Point mutations in a nanobody modelled against an Rhs protein

An arginine on one strand of the target, the type IV secretion protein Rhs from Bacteroidota, offered the starting nanobody both a positive charge and an exposed stretch of backbone. All structures and effects described here were computed, by comparing predicted interfaces, and none was measured. Residues were numbered sequentially along each chain rather than by an antibody scheme.

Target sequence: MKATKYILIVLAIASLNSGIAAQNSRTERKIRSIVVTQEKYDMLVTRKYKESEQYFDNRGNLVEDITYKQGKISKHFKYQYDADNNKIREEEYDPAGRLIEYSEYKYENGLRVEKNVYDPNKKLKSRKIYQYTEY

Starting nanobody: QVQLVESGGGLVQPRGSLRLSCAASGFISDLDSISWYRQAPGKEREMVSTIFIGGGATNYSDSVKGRFTISRDNAKNTVYLHMNSLKPEDTAVYYCNARGFAGRPWGQGTQVTVSS

Co-folded model of the target and the binder:
């Protein structure tokens, strides 16, 4: 019988706010990072391959997202947020770690009004404008 | 405007399963994330799970980790919450919430009741 078994190992690193956070039991932990590793078993050899890495800020926002395919980086994004947890910047990187493109977002009254996409040399490639009508 | 409609709630026995759906009227690829929240009677609304639209990363509260799975169907503009191993404490109204460009709209909610 030949059975290729895959075990998905999820490593989650949780951090608590420093100081007095541990005084009250049952404080919900916020995940700082998630690393997913795939182990593949071939008859005599175990191989470990990272599948993804996600990193979060202390407010629960995703700040970095890395996806691997066959052991190599496939997608790599970084994000920044304002104090209201609106995404204000998104960066895309190639497998070699070089910036390919970035976007900046503008908000008015809690509503996204603009998305600007730039090449790595800060040349504007496109702009999306959002307009709203209220009753 | 993005409008969200939840469905799939109902009455289920403990250790049972349900799949909730959050259908978006707009193109969900323009959103940053869609989250499931729940609110039990007399309790504050709490986050259950989030899917981040760009890279597909997911996040879960500790109370549902390992039992619930959030997923997305790009073709149907729909996010699912697959709920397994349900417990009486999972009884709540479940809401979806979107973030990105059109404010932070909420759905109307769908009731999930887990009884013995």
């Amino acid at each position: 019988m030949k059975a290729t078994k895959y075990i998905l190992i999820v490593l989650a690193i949780a951090s608590l706010n420093s100081g007095i956070a541990a005084q009250n039991s049952r404080t919900e932990r916020k995940i700082r990072s998630i690393v997913v590793t795939q182990e593949k078993y071939d008859m005599l050899v175990t191989r470990k391959y990272k599948e993804s890495e996600q990193y979060f800020d202390n407010r629960g926002n995703l700040v970095e997202d890395i996806t691997y395919k066959q052991g190599k980086i496939s997608k790599h994004f970084k994000y920044q947020y304002d104090a209201d947890n609106n995404k204000i910047r998104e960066e895309e990187y190639d497998p070699a770690g070089r910036l390919i493109e970035y976007s900046e977002y503008k908000y008015e009254n809690g509503l996204r009004v603009e998305k600007n996409v730039y090449d790595p040399n800060k040349k504007l490639k496109s702009r999306k404008i959002y307009q709203y009508t209220e009753y | 405007q993005v409008q969200l409609v939840e469905s799939g709630g109902g009455l289920v026995q403990p250790r049972g399963s349900l799949r909730l759906s959050c259908a978006a009227s707009g193109f969900i690829s323009d959103l940053d994330s869609i989250s499931w929240y729940r609110q039990a009677p007399g309790k504050e609304r709490e986050m259950v799970s989030t899917i981040f639209i760009g890279g597909g990363a997911t996040n879960y509260s500790d109370s549902v980790k390992g039992r619930f799975t959030i997923s997305r169907d790009n073709a149907k503009n729909t996010v699912y919450l697959h709920m397994n191993s349900l417990k009486p404490e999972d009884t709540a109204v479940y809401y979806c919430n979107a973030r990105g460009f059109a404010g932070r709209p909420w759905g109307q909610g769908t009731q999930v009741t887990v009884s013995s």

In the starting complex, the binder's CDR1 and CDR3 met this arginine, target Arg112, while CDR2 rested on target Gln54, Phe56 and Leu62. Each mutant was made from the current lead, the best design up to that point, and compared with it.

Arg99 to Gln, in CDR3, was estimated to diminish binding. The arginine had only grazed target Asn85, yet the mutant could not be placed with confidence. So faint a contact did not explain the loss.

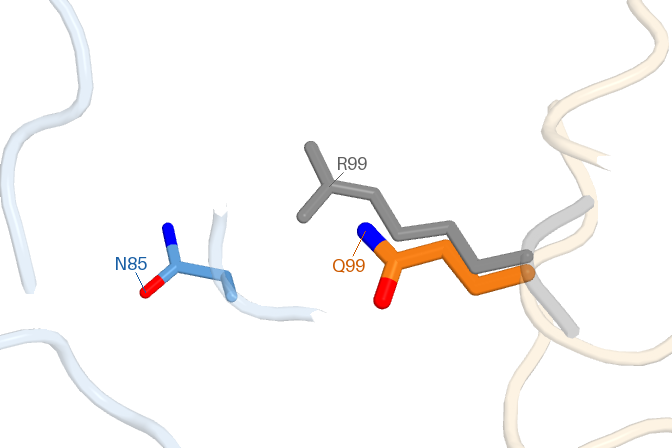
Binder Arg99 to Gln near target Asn85, with the old side chain gray, the new one orange and target residues blue, as in all close-ups. These views use one predicted model apiece and draw its polar contacts as dashes; the text counts only contacts that most of the models share.

Phe101 to Glu, also in CDR3, appeared to make no real difference to predicted binding. The phenylalanine had packed against target Arg112 and Tyr130, with backbone hydrogen bonds to Arg112 and Tyr132. Glutamate kept the tyrosine contacts but lost those to Arg112, and was not carried forward.

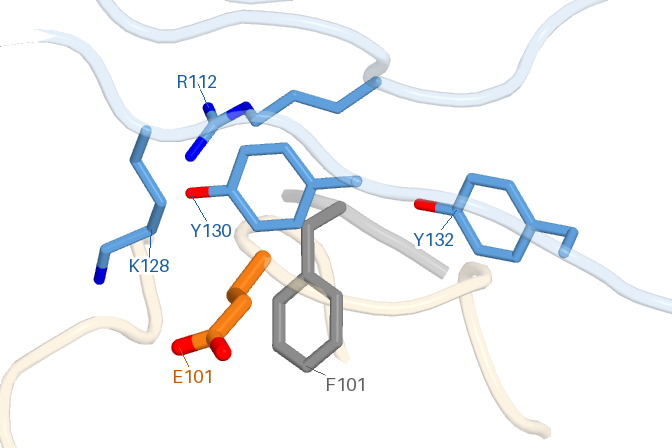
Binder Phe101 to Glu with target Arg112, Lys128, Tyr130 and Tyr132.

Gly54 to Ser, in CDR2, was computed to rank far above the current lead and was adopted. Glycine had made no stable contact, whereas serine lay against target Phe77 and Tyr79 and hydrogen-bonded to target Glu90. The binder shifted, giving up its packing on target Phe56 and part of that on Leu62, and gaining a backbone hydrogen bond from its Thr58 to target Gln54. A small hydroxyl side chain probably suited this spot because it could fit beside the rings and still reach the carboxylate.

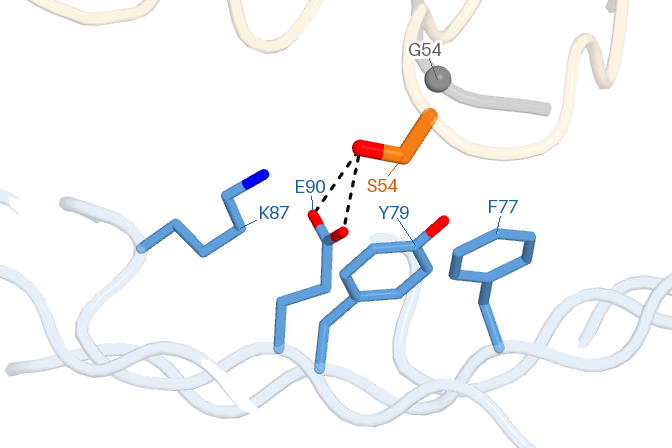
Binder Gly54 to Ser with target Phe77, Tyr79, Lys87 and Glu90.

Phe101 to Glu, made now alongside Ser54, brought a large predicted loss in complex formation. The phenylalanine had held the same contacts with target Arg112, Tyr130 and Tyr132 as before, but this time the mutant had no reliable pose. Tolerance in one background did not transfer to the next.

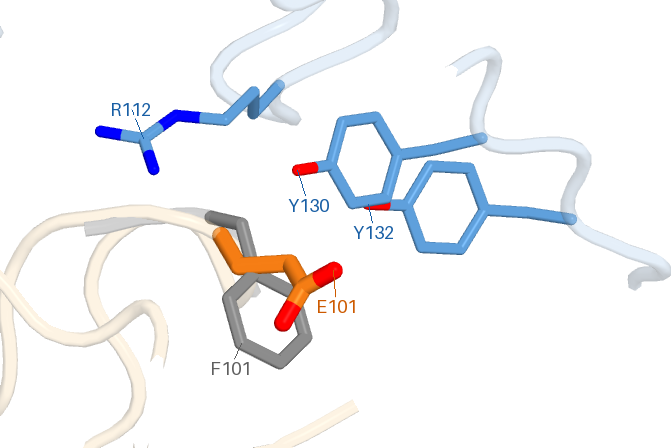
Binder Phe101 to Glu with target Arg112, Tyr130 and Tyr132.

Bearing Arg104 to His in CDR3, the binder was expected to bind less strongly. Arginine had hydrogen-bonded to target Asn86 and the backbone of target Asp84. Histidine, probably too short to reach that loop, made no lasting contact, and the pose moved.

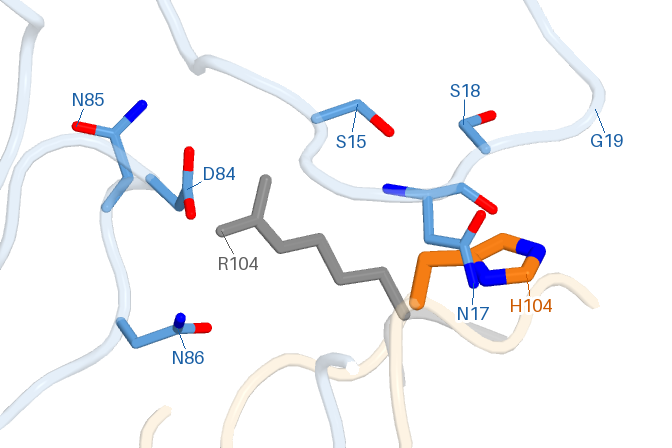
Binder Arg104 to His near target Asp84, Asn85 and Asn86.

The Gly55 to Trp mutant, in CDR2, was predicted to bind far less avidly than the current lead. Glycine had lightly brushed target Asp65, Thr67, Lys75, Phe77 and Tyr79. No dependable pose emerged with tryptophan, suggesting that so closely surrounded a position had no room for an indole ring.

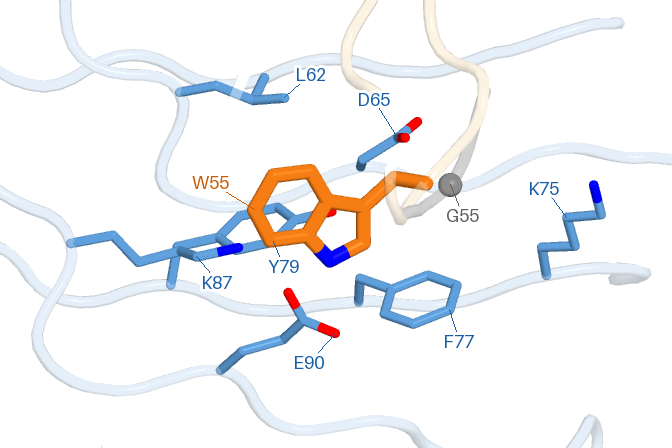
Binder Gly55 to Trp, laid onto the earlier pose, among target Asp65, Lys75, Phe77 and Tyr79.

Asp30 to Ser, in CDR1, was estimated to weaken binding sharply. The aspartate had formed a salt bridge with target Lys128 and a backbone hydrogen bond to target Arg112. Serine carried no charge to pair with the lysine, and the mutant's placement was uncertain.

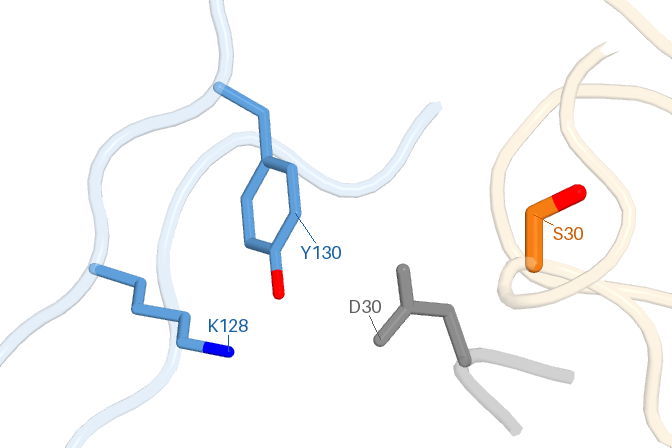
Binder Asp30 to Ser with target Lys128 and Tyr130.

Asp30 to Gln amounted to a large loss for predicted binding as well, again without a trustworthy pose. Since neither a short nor a longer neutral polar side chain could stand in, the negative charge facing target Lys128 was probably what mattered.

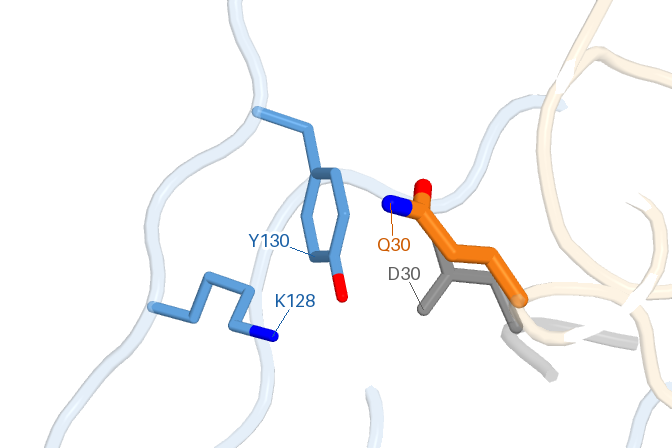
Binder Asp30 to Gln with target Lys128 and Tyr130.

Ala102 to Gly, in CDR3, was placed above the current lead by the prediction and was kept. Alanine had skimmed target Leu111 and Tyr132, and glycine skimmed target Asn86, Gly110 and Leu111. As the pose adjusted, binder Gly100 gained a backbone hydrogen bond to target Arg112, while binder Phe101 lost its packing on Arg112 and its bond to Tyr132. Removing the methyl group may have let the loop settle against the target's backbone.

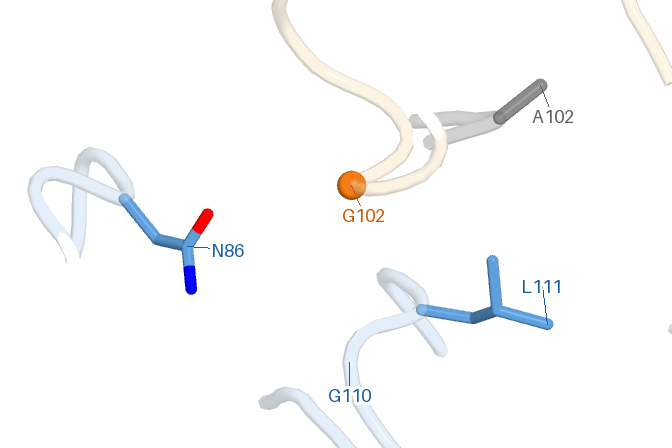
Binder Ala102 to Gly, with the old binder laid onto the new pose, near target Asn86, Gly110 and Leu111.

For Gly55 to Ser, the computed consequence was a gain in binding, and the mutant became the current lead. Where glycine had made only glancing contacts, serine hydrogen-bonded to target Asp65 and packed on target Phe77. Binder Asn59 gained packing on target Ile34 and binder Arg99 a hydrogen bond to target Asn61, while binder Ala57 left target Gln54. Unlike tryptophan, serine was apparently small enough to fit, and it gave the aspartate a donor.

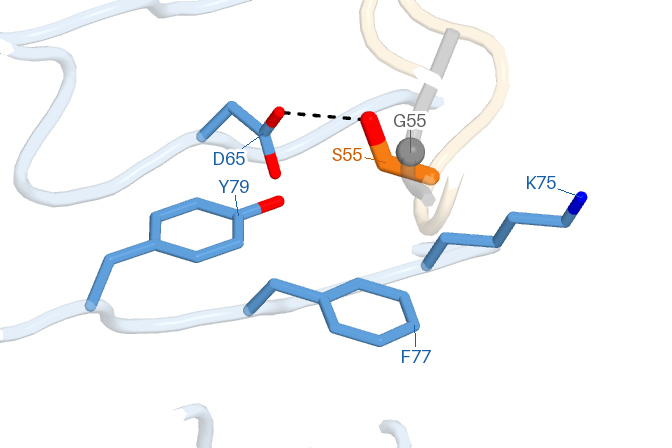
Binder Gly55 to Ser with target Asp65, Lys75, Phe77 and Tyr79.

With Phe101 to Glu introduced into this lead, the binder was modelled as binding much less strongly. Glutamate still lay on target Tyr130, but the backbone hydrogen bond to target Arg112 was gone. CDR2 slid back toward target Phe56 and Leu62, and its serines lost their bonds to target Glu90 and Asp65. The phenylalanine thus seemed to support the pose those serines needed, which would explain why it was dispensable only before their arrival.

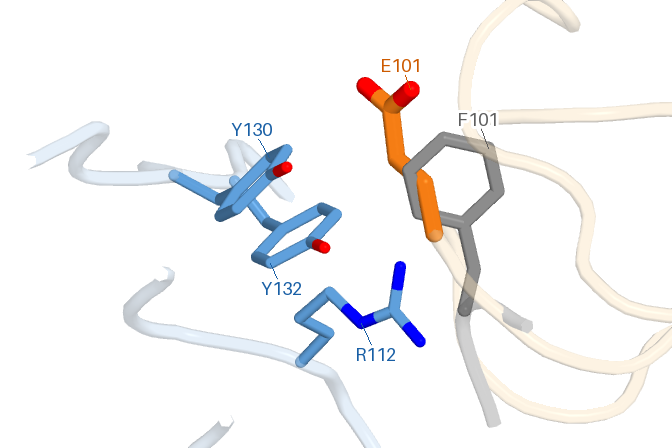
Binder Phe101 to Glu with target Arg112, Tyr130 and Tyr132.

The Arg99 to Tyr mutant was expected to bind far less avidly. Tyrosine preserved the arginine's hydrogen bonds to target Asn61 and the Asn85 backbone, and added packing on target Tyr81. However, the pose shifted and binder Thr58 lost its bond to target Gln54. The local contacts did not account for the drop, though both this and the glutamine mutant lacked arginine's charge and reach.

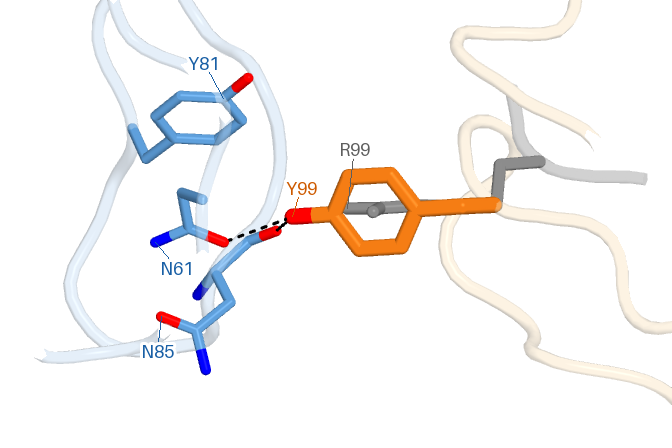
Binder Arg99 to Tyr with target Asn61, Tyr81 and Asn85.

Phe52 to Asn, in CDR2, was estimated to reduce binding. Asparagine still touched target Leu62 and added a hydrogen bond to target Tyr79, but binder Asn59 came away from target Ile34. The aromatic ring was probably a better cover for the nonpolar leucine than a small amide.

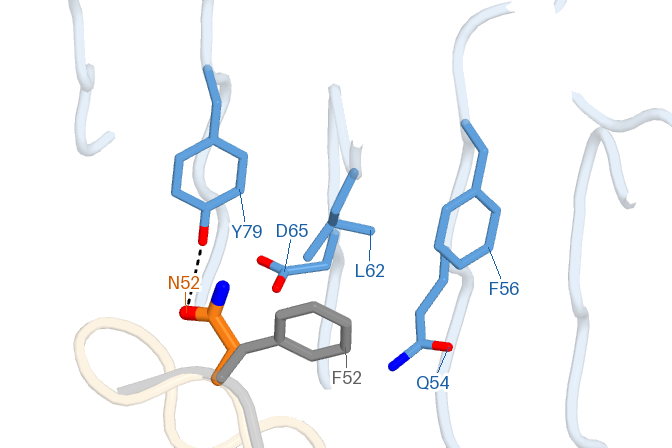
Binder Phe52 to Asn with target Gln54, Phe56, Leu62, Asp65 and Tyr79.

Asp32 to Gly, in CDR1, represented a heavy loss for modelled binding. The aspartate had packed on target Lys87 and formed salt bridges with both Lys87 and Arg112. Glycine could offer neither interaction, and no convincing pose was found.

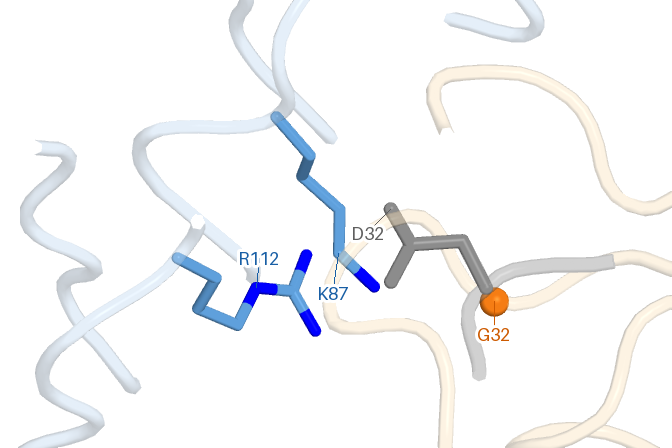
Binder Asp32 to Gly, laid onto the earlier pose, with target Lys87 and Arg112.

Gly100 to Ser, in CDR3, was computed to fall far below the current lead, and its pose was unresolved. Glycine had bonded to target Arg112 through its backbone, which serine could in principle also do. The position may have required glycine's small size or its unusual backbone angles.

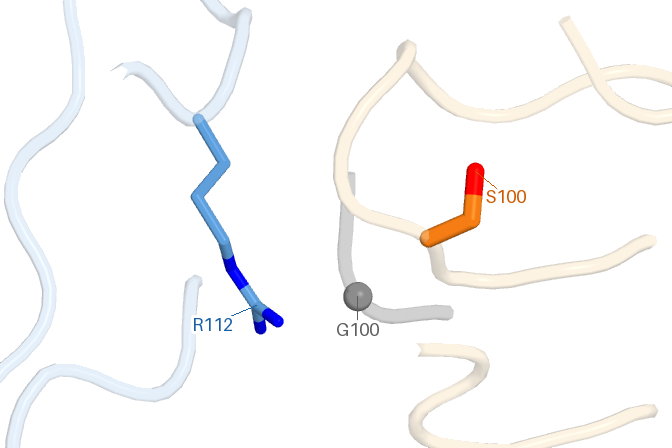
Binder Gly100 to Ser with target Arg112.

The predicted effect of Asp32 to Tyr on complex formation was a large loss. The salt bridges to target Lys87 and Arg112 disappeared and the binder docked differently, with tyrosine packing on target Phe56, Asn61 and Leu62 and bonding to the Gly60 and Leu62 backbones. Taken with the glycine mutant, this pointed to a need for a carboxylate that new contacts elsewhere did not meet.

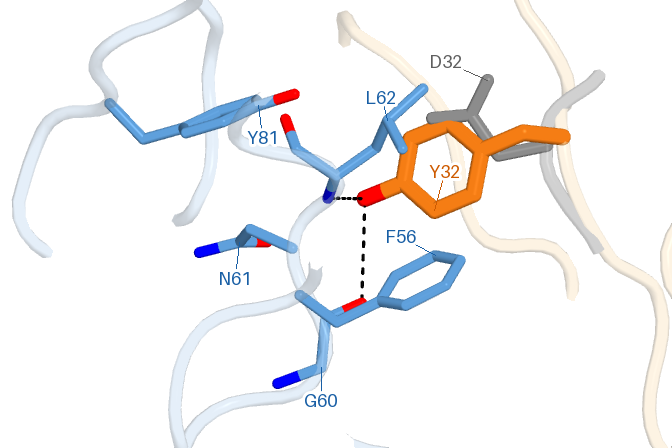
Binder Asp32 to Tyr, with the old binder laid onto the new pose, near target Phe56, Gly60, Asn61 and Leu62.

Carrying Ser55 to Phe, the binder was predicted to bind far more weakly. Serine had bonded to target Asp65 and packed on target Phe77, while the mutant could not be positioned reliably. As with tryptophan, the ring was probably too bulky, despite the aromatic neighbours on the target.

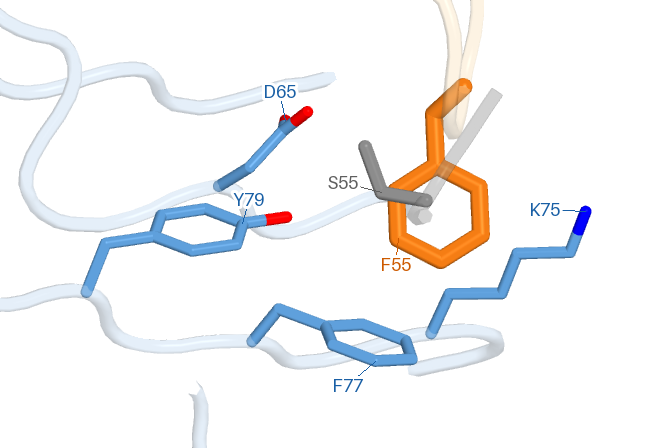
Binder Ser55 to Phe with target Asp65, Lys75, Phe77 and Tyr79.

The Ile28 to Thr mutant, in CDR1, was likely, by prediction, to bind less avidly. Neither residue touched the target consistently, but the pose shifted. Binder Asp30 gained a salt bridge to target Lys115 and packing on Lys128, binder Ala57 met target Asp65, and binder Asn59 left target Ile34. These changes gave no clear reason for the loss, which may have arisen through loop shape.

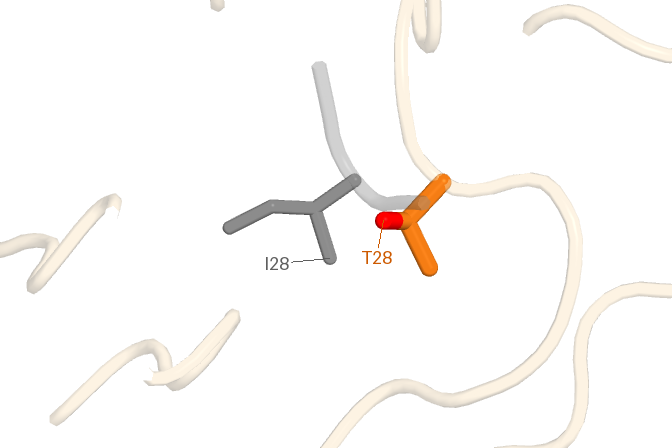
Binder Ile28 to Thr, with no target residue close enough to be drawn.

The best design overall combined Gly54 to Ser, Ala102 to Gly and Gly55 to Ser. Its interface was modelled with confidence, and its predicted binding was far better than that of the starting nanobody.

Final nanobody: QVQLVESGGGLVQPRGSLRLSCAASGFISDLDSISWYRQAPGKEREMVSTIFISSGATNYSDSVKGRFTISRDNAKNTVYLHMNSLKPEDTAVYYCNARGFGGRPWGQGTQVTVSS

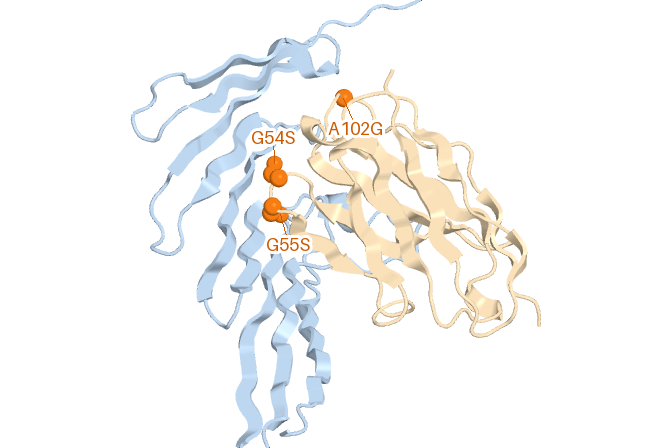
The whole final complex, with the target pale blue, the binder pale orange and the side chains that differ from the start as orange spheres.

The predictions favored a binder that met the target's basic patch with negative charge: Asp30 facing target Lys128, and Asp32 between target Lys87 and Arg112. In CDR3 they favored glycines at 100 and 102 around Phe101, so that the loop backbone could bond to target Arg112 while the ring lay on target Tyr130, together with arginines at 99 and 104. In CDR2 they favored small hydroxyl side chains at 54 and 55, resting on target Phe77 and bonding to target Glu90 and Asp65, with a hydrophobic ring at 52 over target Leu62. They disfavored bulky rings at binder position 55, neutral replacements for either CDR1 aspartate, serine at 100, threonine at 28, and glutamate at 101 once Ser54 was in place.